The target is pulmonary surfactant-associated protein A-like from Bombina bombina.

Target sequence: MKWLLRGYCSPFSRMMFLQCPLYILLAVFLGTGHAIPIFDWFSKLGSPGDTEKENSDDPKLNTQDPFGLEELFKKNCLPGIPANKGDAGLGALVPMVTEFQKQELLQLKDQLNSFEKALQLNGKIQKVGKKILATNGKEVDFATSKTTCEAIGGNIATPMNDEENNAILTFVKEHNRYAFLGVKEGLVPGKFSYLDGTPVTYTNWYKNEPNSKGQEQCVEMYTDGKWNDKGCNQNRLTICEF

Starting minibinder sequence: DEEELKSLAKEIFRIIKVILFILYSNGQMNKKQPKKIKARLKEVENREKVGRRLLKKLRKIIEILAKAFNKS

All structures and shifts in binding described here are computed predictions, not measurements.

The first step changes binder I22→V in helix 1, where isoleucine rests against target L119 and K124. Predicted affinity increases, and the variant becomes the parent sequence, on which further changes are made. Valine keeps both partners, while binder R14 gains a hydrogen bond to the backbone of target F242. The smaller side chain may let the helix settle closer.

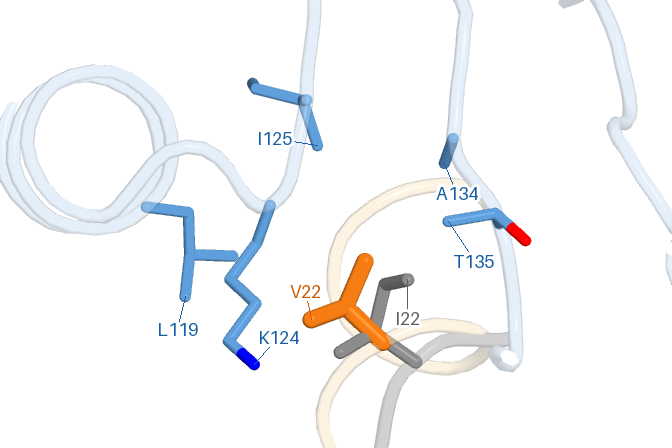
Binder I22→V near target L119, K124 and I125, with the old side chain gray, the new one orange and target residues blue. Only one of the repeated predictions is pictured each time, with dashes for its possible hydrogen bonds; some don't hold up in repeat predictions, and the text doesn't count them.

The second step pairs I16→L with R52→M. Binder I16 touches target L112, and R52, in helix 3, meets target P66. Predicted affinity decreases sharply, so the parent sequence stays. L16 keeps its partner, but M52 lies against target F100 and Q101 in a shifted pose. Either the reshaped side chain at 16 or the new hydrophobic one at 52 could displace the binder.

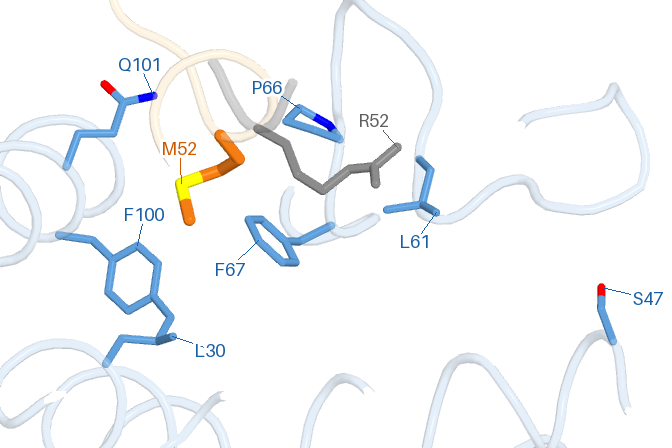
Binder R52→M with target P66, F100 and Q101.

Next comes L65→I in binder helix 3, where leucine only grazes target L112. Predicted affinity is essentially unchanged, and the change is dropped. Isoleucine reaches target F115, apparently to little benefit.

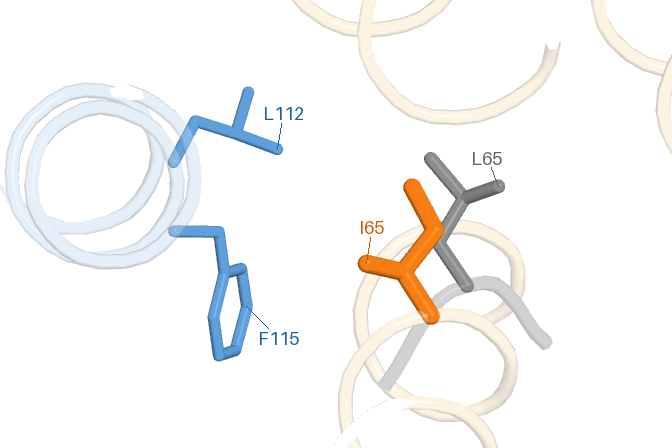
Binder L65→I beside target L112 and F115.

Farther along that helix, F69→M replaces a ring that contacts target F115, A118 and L119. The result is an increase in predicted affinity, and M69 joins the parent sequence. Methionine retains target F115 and L119, and binder L65 now meets F115 too. A flexible chain may fit this hydrophobic patch more easily than a rigid ring.

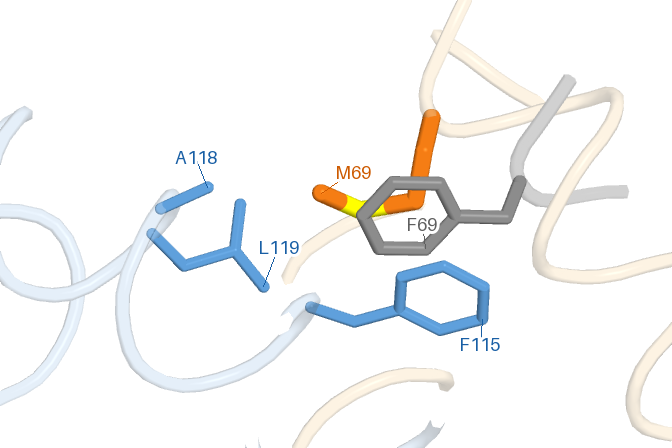
Binder F69→M with target F115, A118 and L119.

The fifth step combines L8→Q, A9→L, R14→Q and L65→Y. Binder L8 sits against target L105 and L106, A9 brushes target L105, and L65 touches target F115. Binder R14 hydrogen-bonds to the target backbone at K130 and F242. Predicted affinity decreases greatly, and the set is discarded. The variant cannot be placed reliably, so there are no new contacts to interpret. Losing leucine's hydrophobic surface or arginine's reach could contribute.

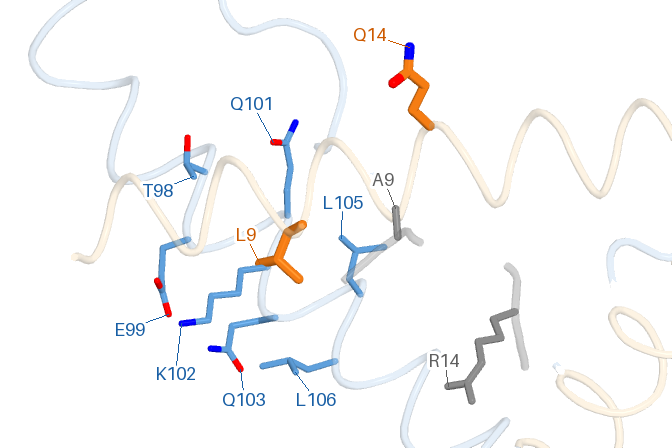
Binder R14→Q and A9→L laid onto the parent pose, with target residues including K102, L105 and L106.

In binder helix 1, K17→R exchanges a lysine lying against target I152 for another positive residue. Predicted affinity holds level, leaving the parent sequence as it is. Arginine extends the contact to target G153 and F242, which seems insufficient alone.

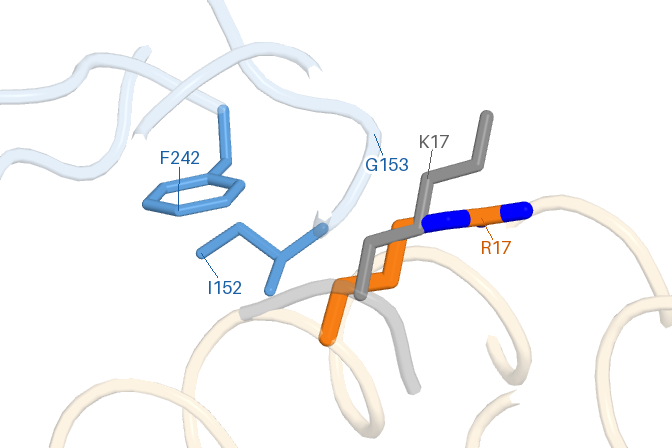
Binder K17→R near target I152, G153 and F242.

The seventh step repeats K17→R alongside K38→L in helix 2. Both binder lysines touch target I152. Predicted affinity increases, and both changes are kept. R17 meets target G153 and F242, while L38 covers target I152. Since K17→R alone is neutral, the gain probably depends on leucine, a natural partner for an exposed isoleucine, perhaps in cooperation with the arginine.

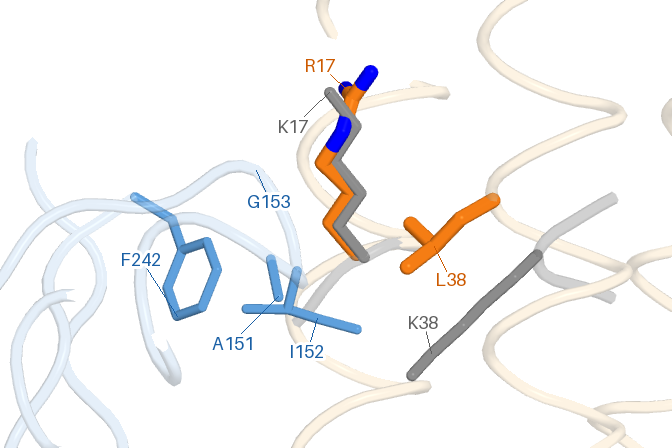
Binder K17→R and K38→L with target A151, I152, G153 and F242.

R17→Q, L55→E, R59→K and I62→M follow together. Binder R17 touches target G153 and F242, and L55 touches target E104 and L105. Binder R59 forms a salt bridge with target E104, while I62 sits among target L108, Q111 and L112. A large decrease in predicted affinity leaves the parent sequence in place. No trustworthy pose emerges to explain it, though a glutamate at 55 might repel target E104.

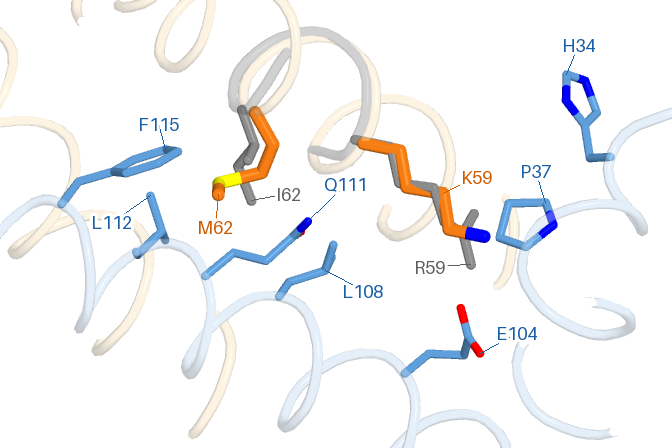
Binder I62→M and R59→K laid onto the parent pose, near target E104, L108, Q111 and L112.

The ninth step makes I15→K, V18→A, L55→I and I62→T. Binder I15 contacts target K109, L112 and E116, and V18 contacts target I125, I132 and F242. Binder L55 and I62 lie along the target helix from E104 to L112. Predicted affinity increases, and all four enter the parent sequence.

K15 forms a salt bridge with target E116 and a hydrogen bond to target N113, while still touching L112. A18 retains target I132 and F242, I55 adds target Q101, and T62 adds target F115. Elsewhere, binder N26 gains a hydrogen bond to target K124. Lysine plausibly suits its mixed site by offering a nonpolar stem and a charged tip, but no single change can be credited.

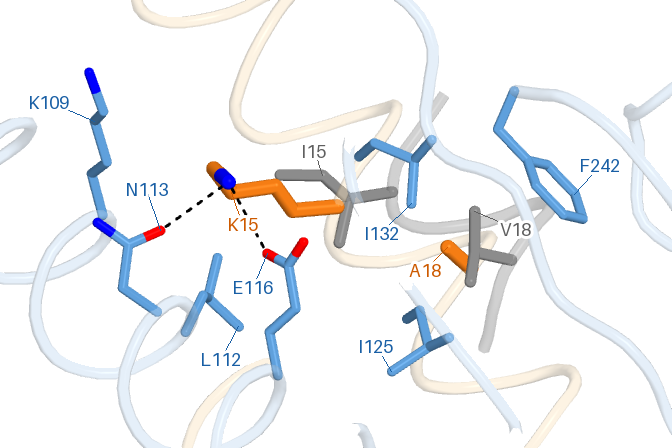
Binder I15→K and V18→A with target residues including N113, E116, I132 and F242.

The next change is F21→R, at a helix 1 ring surrounded by target A134, T135, N136, T148, I152, C240 and F242. Predicted affinity decreases steeply, and phenylalanine stays. Arginine hydrogen-bonds to the backbone of target I152 but keeps only I152 and F242 as neighbours. The pose moves, and binder R14 loses its bond to target K130. A charged chain probably cannot fill this largely nonpolar pocket as the ring does.

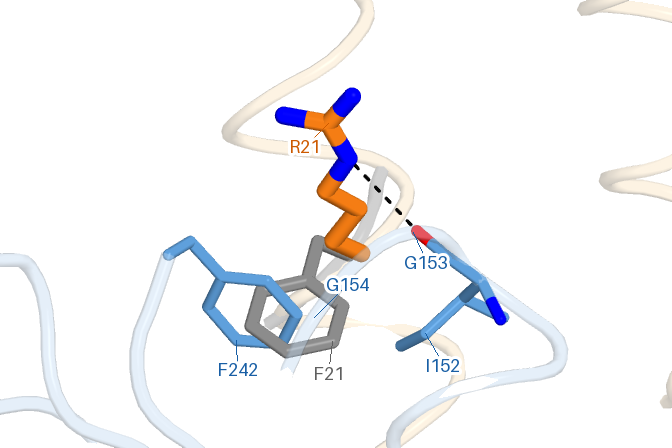
Binder F21→R, with the parent binder laid onto the new pose, near target I152, G153 and F242.

In helix 3, A66→G removes a binder methyl group that touches target F115. There is no appreciable change in predicted affinity, and alanine is retained. Glycine all but loses the contact, suggesting that it contributes little.

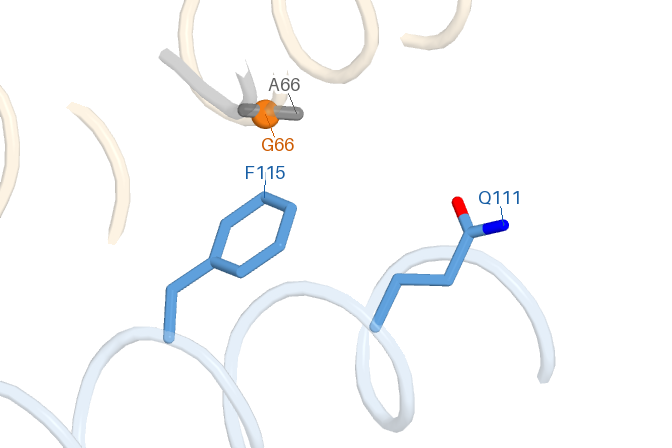
Binder A66→G beside target Q111 and F115.

The twelfth step is R52→Q, where the binder's arginine now only skims target Q101. Predicted affinity stays about the same, so R52 remains. Glutamine hydrogen-bonds to target E104, but such a bond may merely replace one to water.

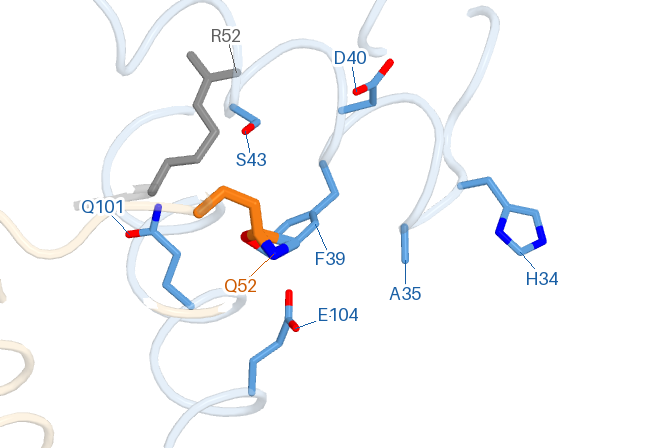
Binder R52→Q with target residues including Q101 and E104.

E4→W and I19→W are then made together in helix 1. Binder E4 forms a salt bridge with target K102, and I19 lies against target L112 and L119. Predicted affinity decreases markedly, and neither is kept. W4 touches target K102 and L106 without the charge pairing. W19 spreads across target L112, F115, E116, L121 and I125, while binder R14, V22 and L65 lose contacts. Crowding, the missing salt bridge or both may be responsible.

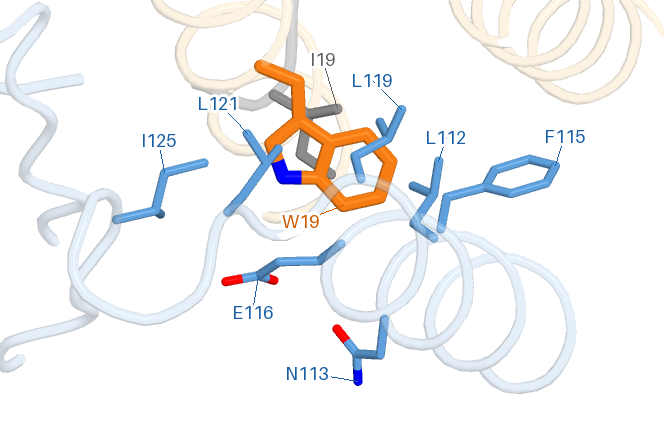
Binder I19→W among target L112, F115, E116, L119 and I125.

Another step combines L8→F, L23→F, R52→N and I55→P. Binder L8 contacts target L105 and L106, and L23 contacts target L119. Binder R52 grazes target Q101, while I55 meets target Q101, E104 and L105. The decrease in predicted affinity is large, and the parent sequence stands. F8 now touches target L105 and K109, F23 keeps its partner, N52 makes little contact, and P55 loses target Q101. The binder shifts, loosening its E4 and L5 contacts. Proline may distort helix 3, although the bulkier rings could also interfere.

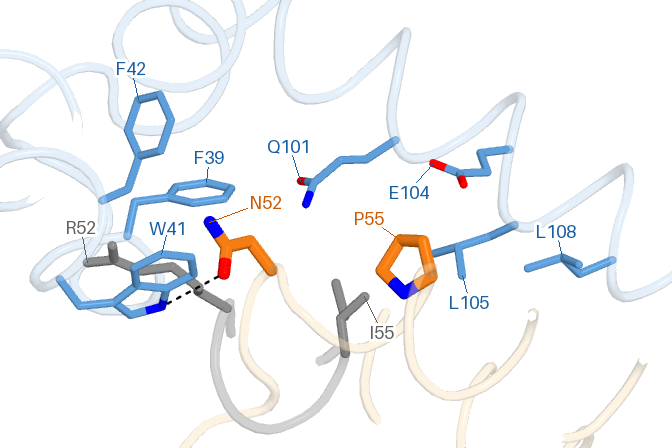
Binder R52→N and I55→P with target residues including Q101, E104 and L105.

At the binder's N terminus, D1→S alters a residue in marginal contact with target T98. Predicted affinity is effectively unaltered, and the change is not adopted. Serine is just as peripheral, which likely explains the indifference.

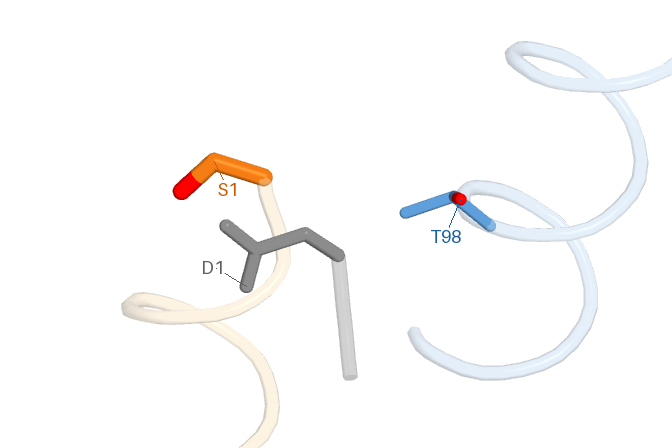
Binder D1→S near target T98.

The best design overall carries I15→K, K17→R, V18→A, I22→V, K38→L, L55→I, I62→T and F69→M. Its predicted affinity is far higher than at the start, and its interface is modelled with confidence.

Final sequence: DEEELKSLAKEIFRKIRAILFVLYSNGQMNKKQPKKILARLKEVENREKVGRRLIKKLRKITEILAKAMNKS

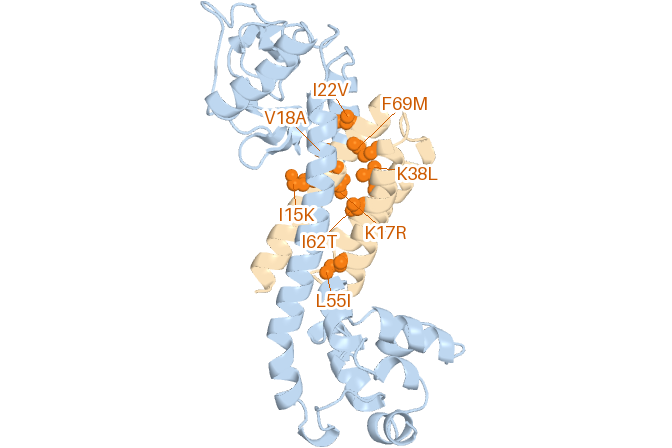
The final complex, with the target pale blue, the binder pale orange and side chains that differ from the start as orange spheres.

The predictions favor a binder whose helix 1 places an aromatic F21 in the pocket around target A134, I152 and F242, with compact residues nearby at 18 and 22. Hydrophobic binder L8, I12 and I19 follow the target helix from L105 to L119. Leucine at 38, alongside R17, suits the region around target I152, and flexible M69 suits target F115 and L119. The branched I55 and T62 fit along binder helix 3, though they are tested only within a group.

Around this core, the favored design pairs binder E4 with target K102, E11 with target K109, K15 with target E116 and R59 with target E104, while binder R14 bonds to the target backbone. The tested changes at binder positions 1, 65 and 66, and glutamine at 52, offer little. The clearest thing to avoid is replacing the ring at 21 with a charged chain. Combined changes also suggest caution with bulky aromatics at 4, 8 and 19, and with glutamate or proline at 55.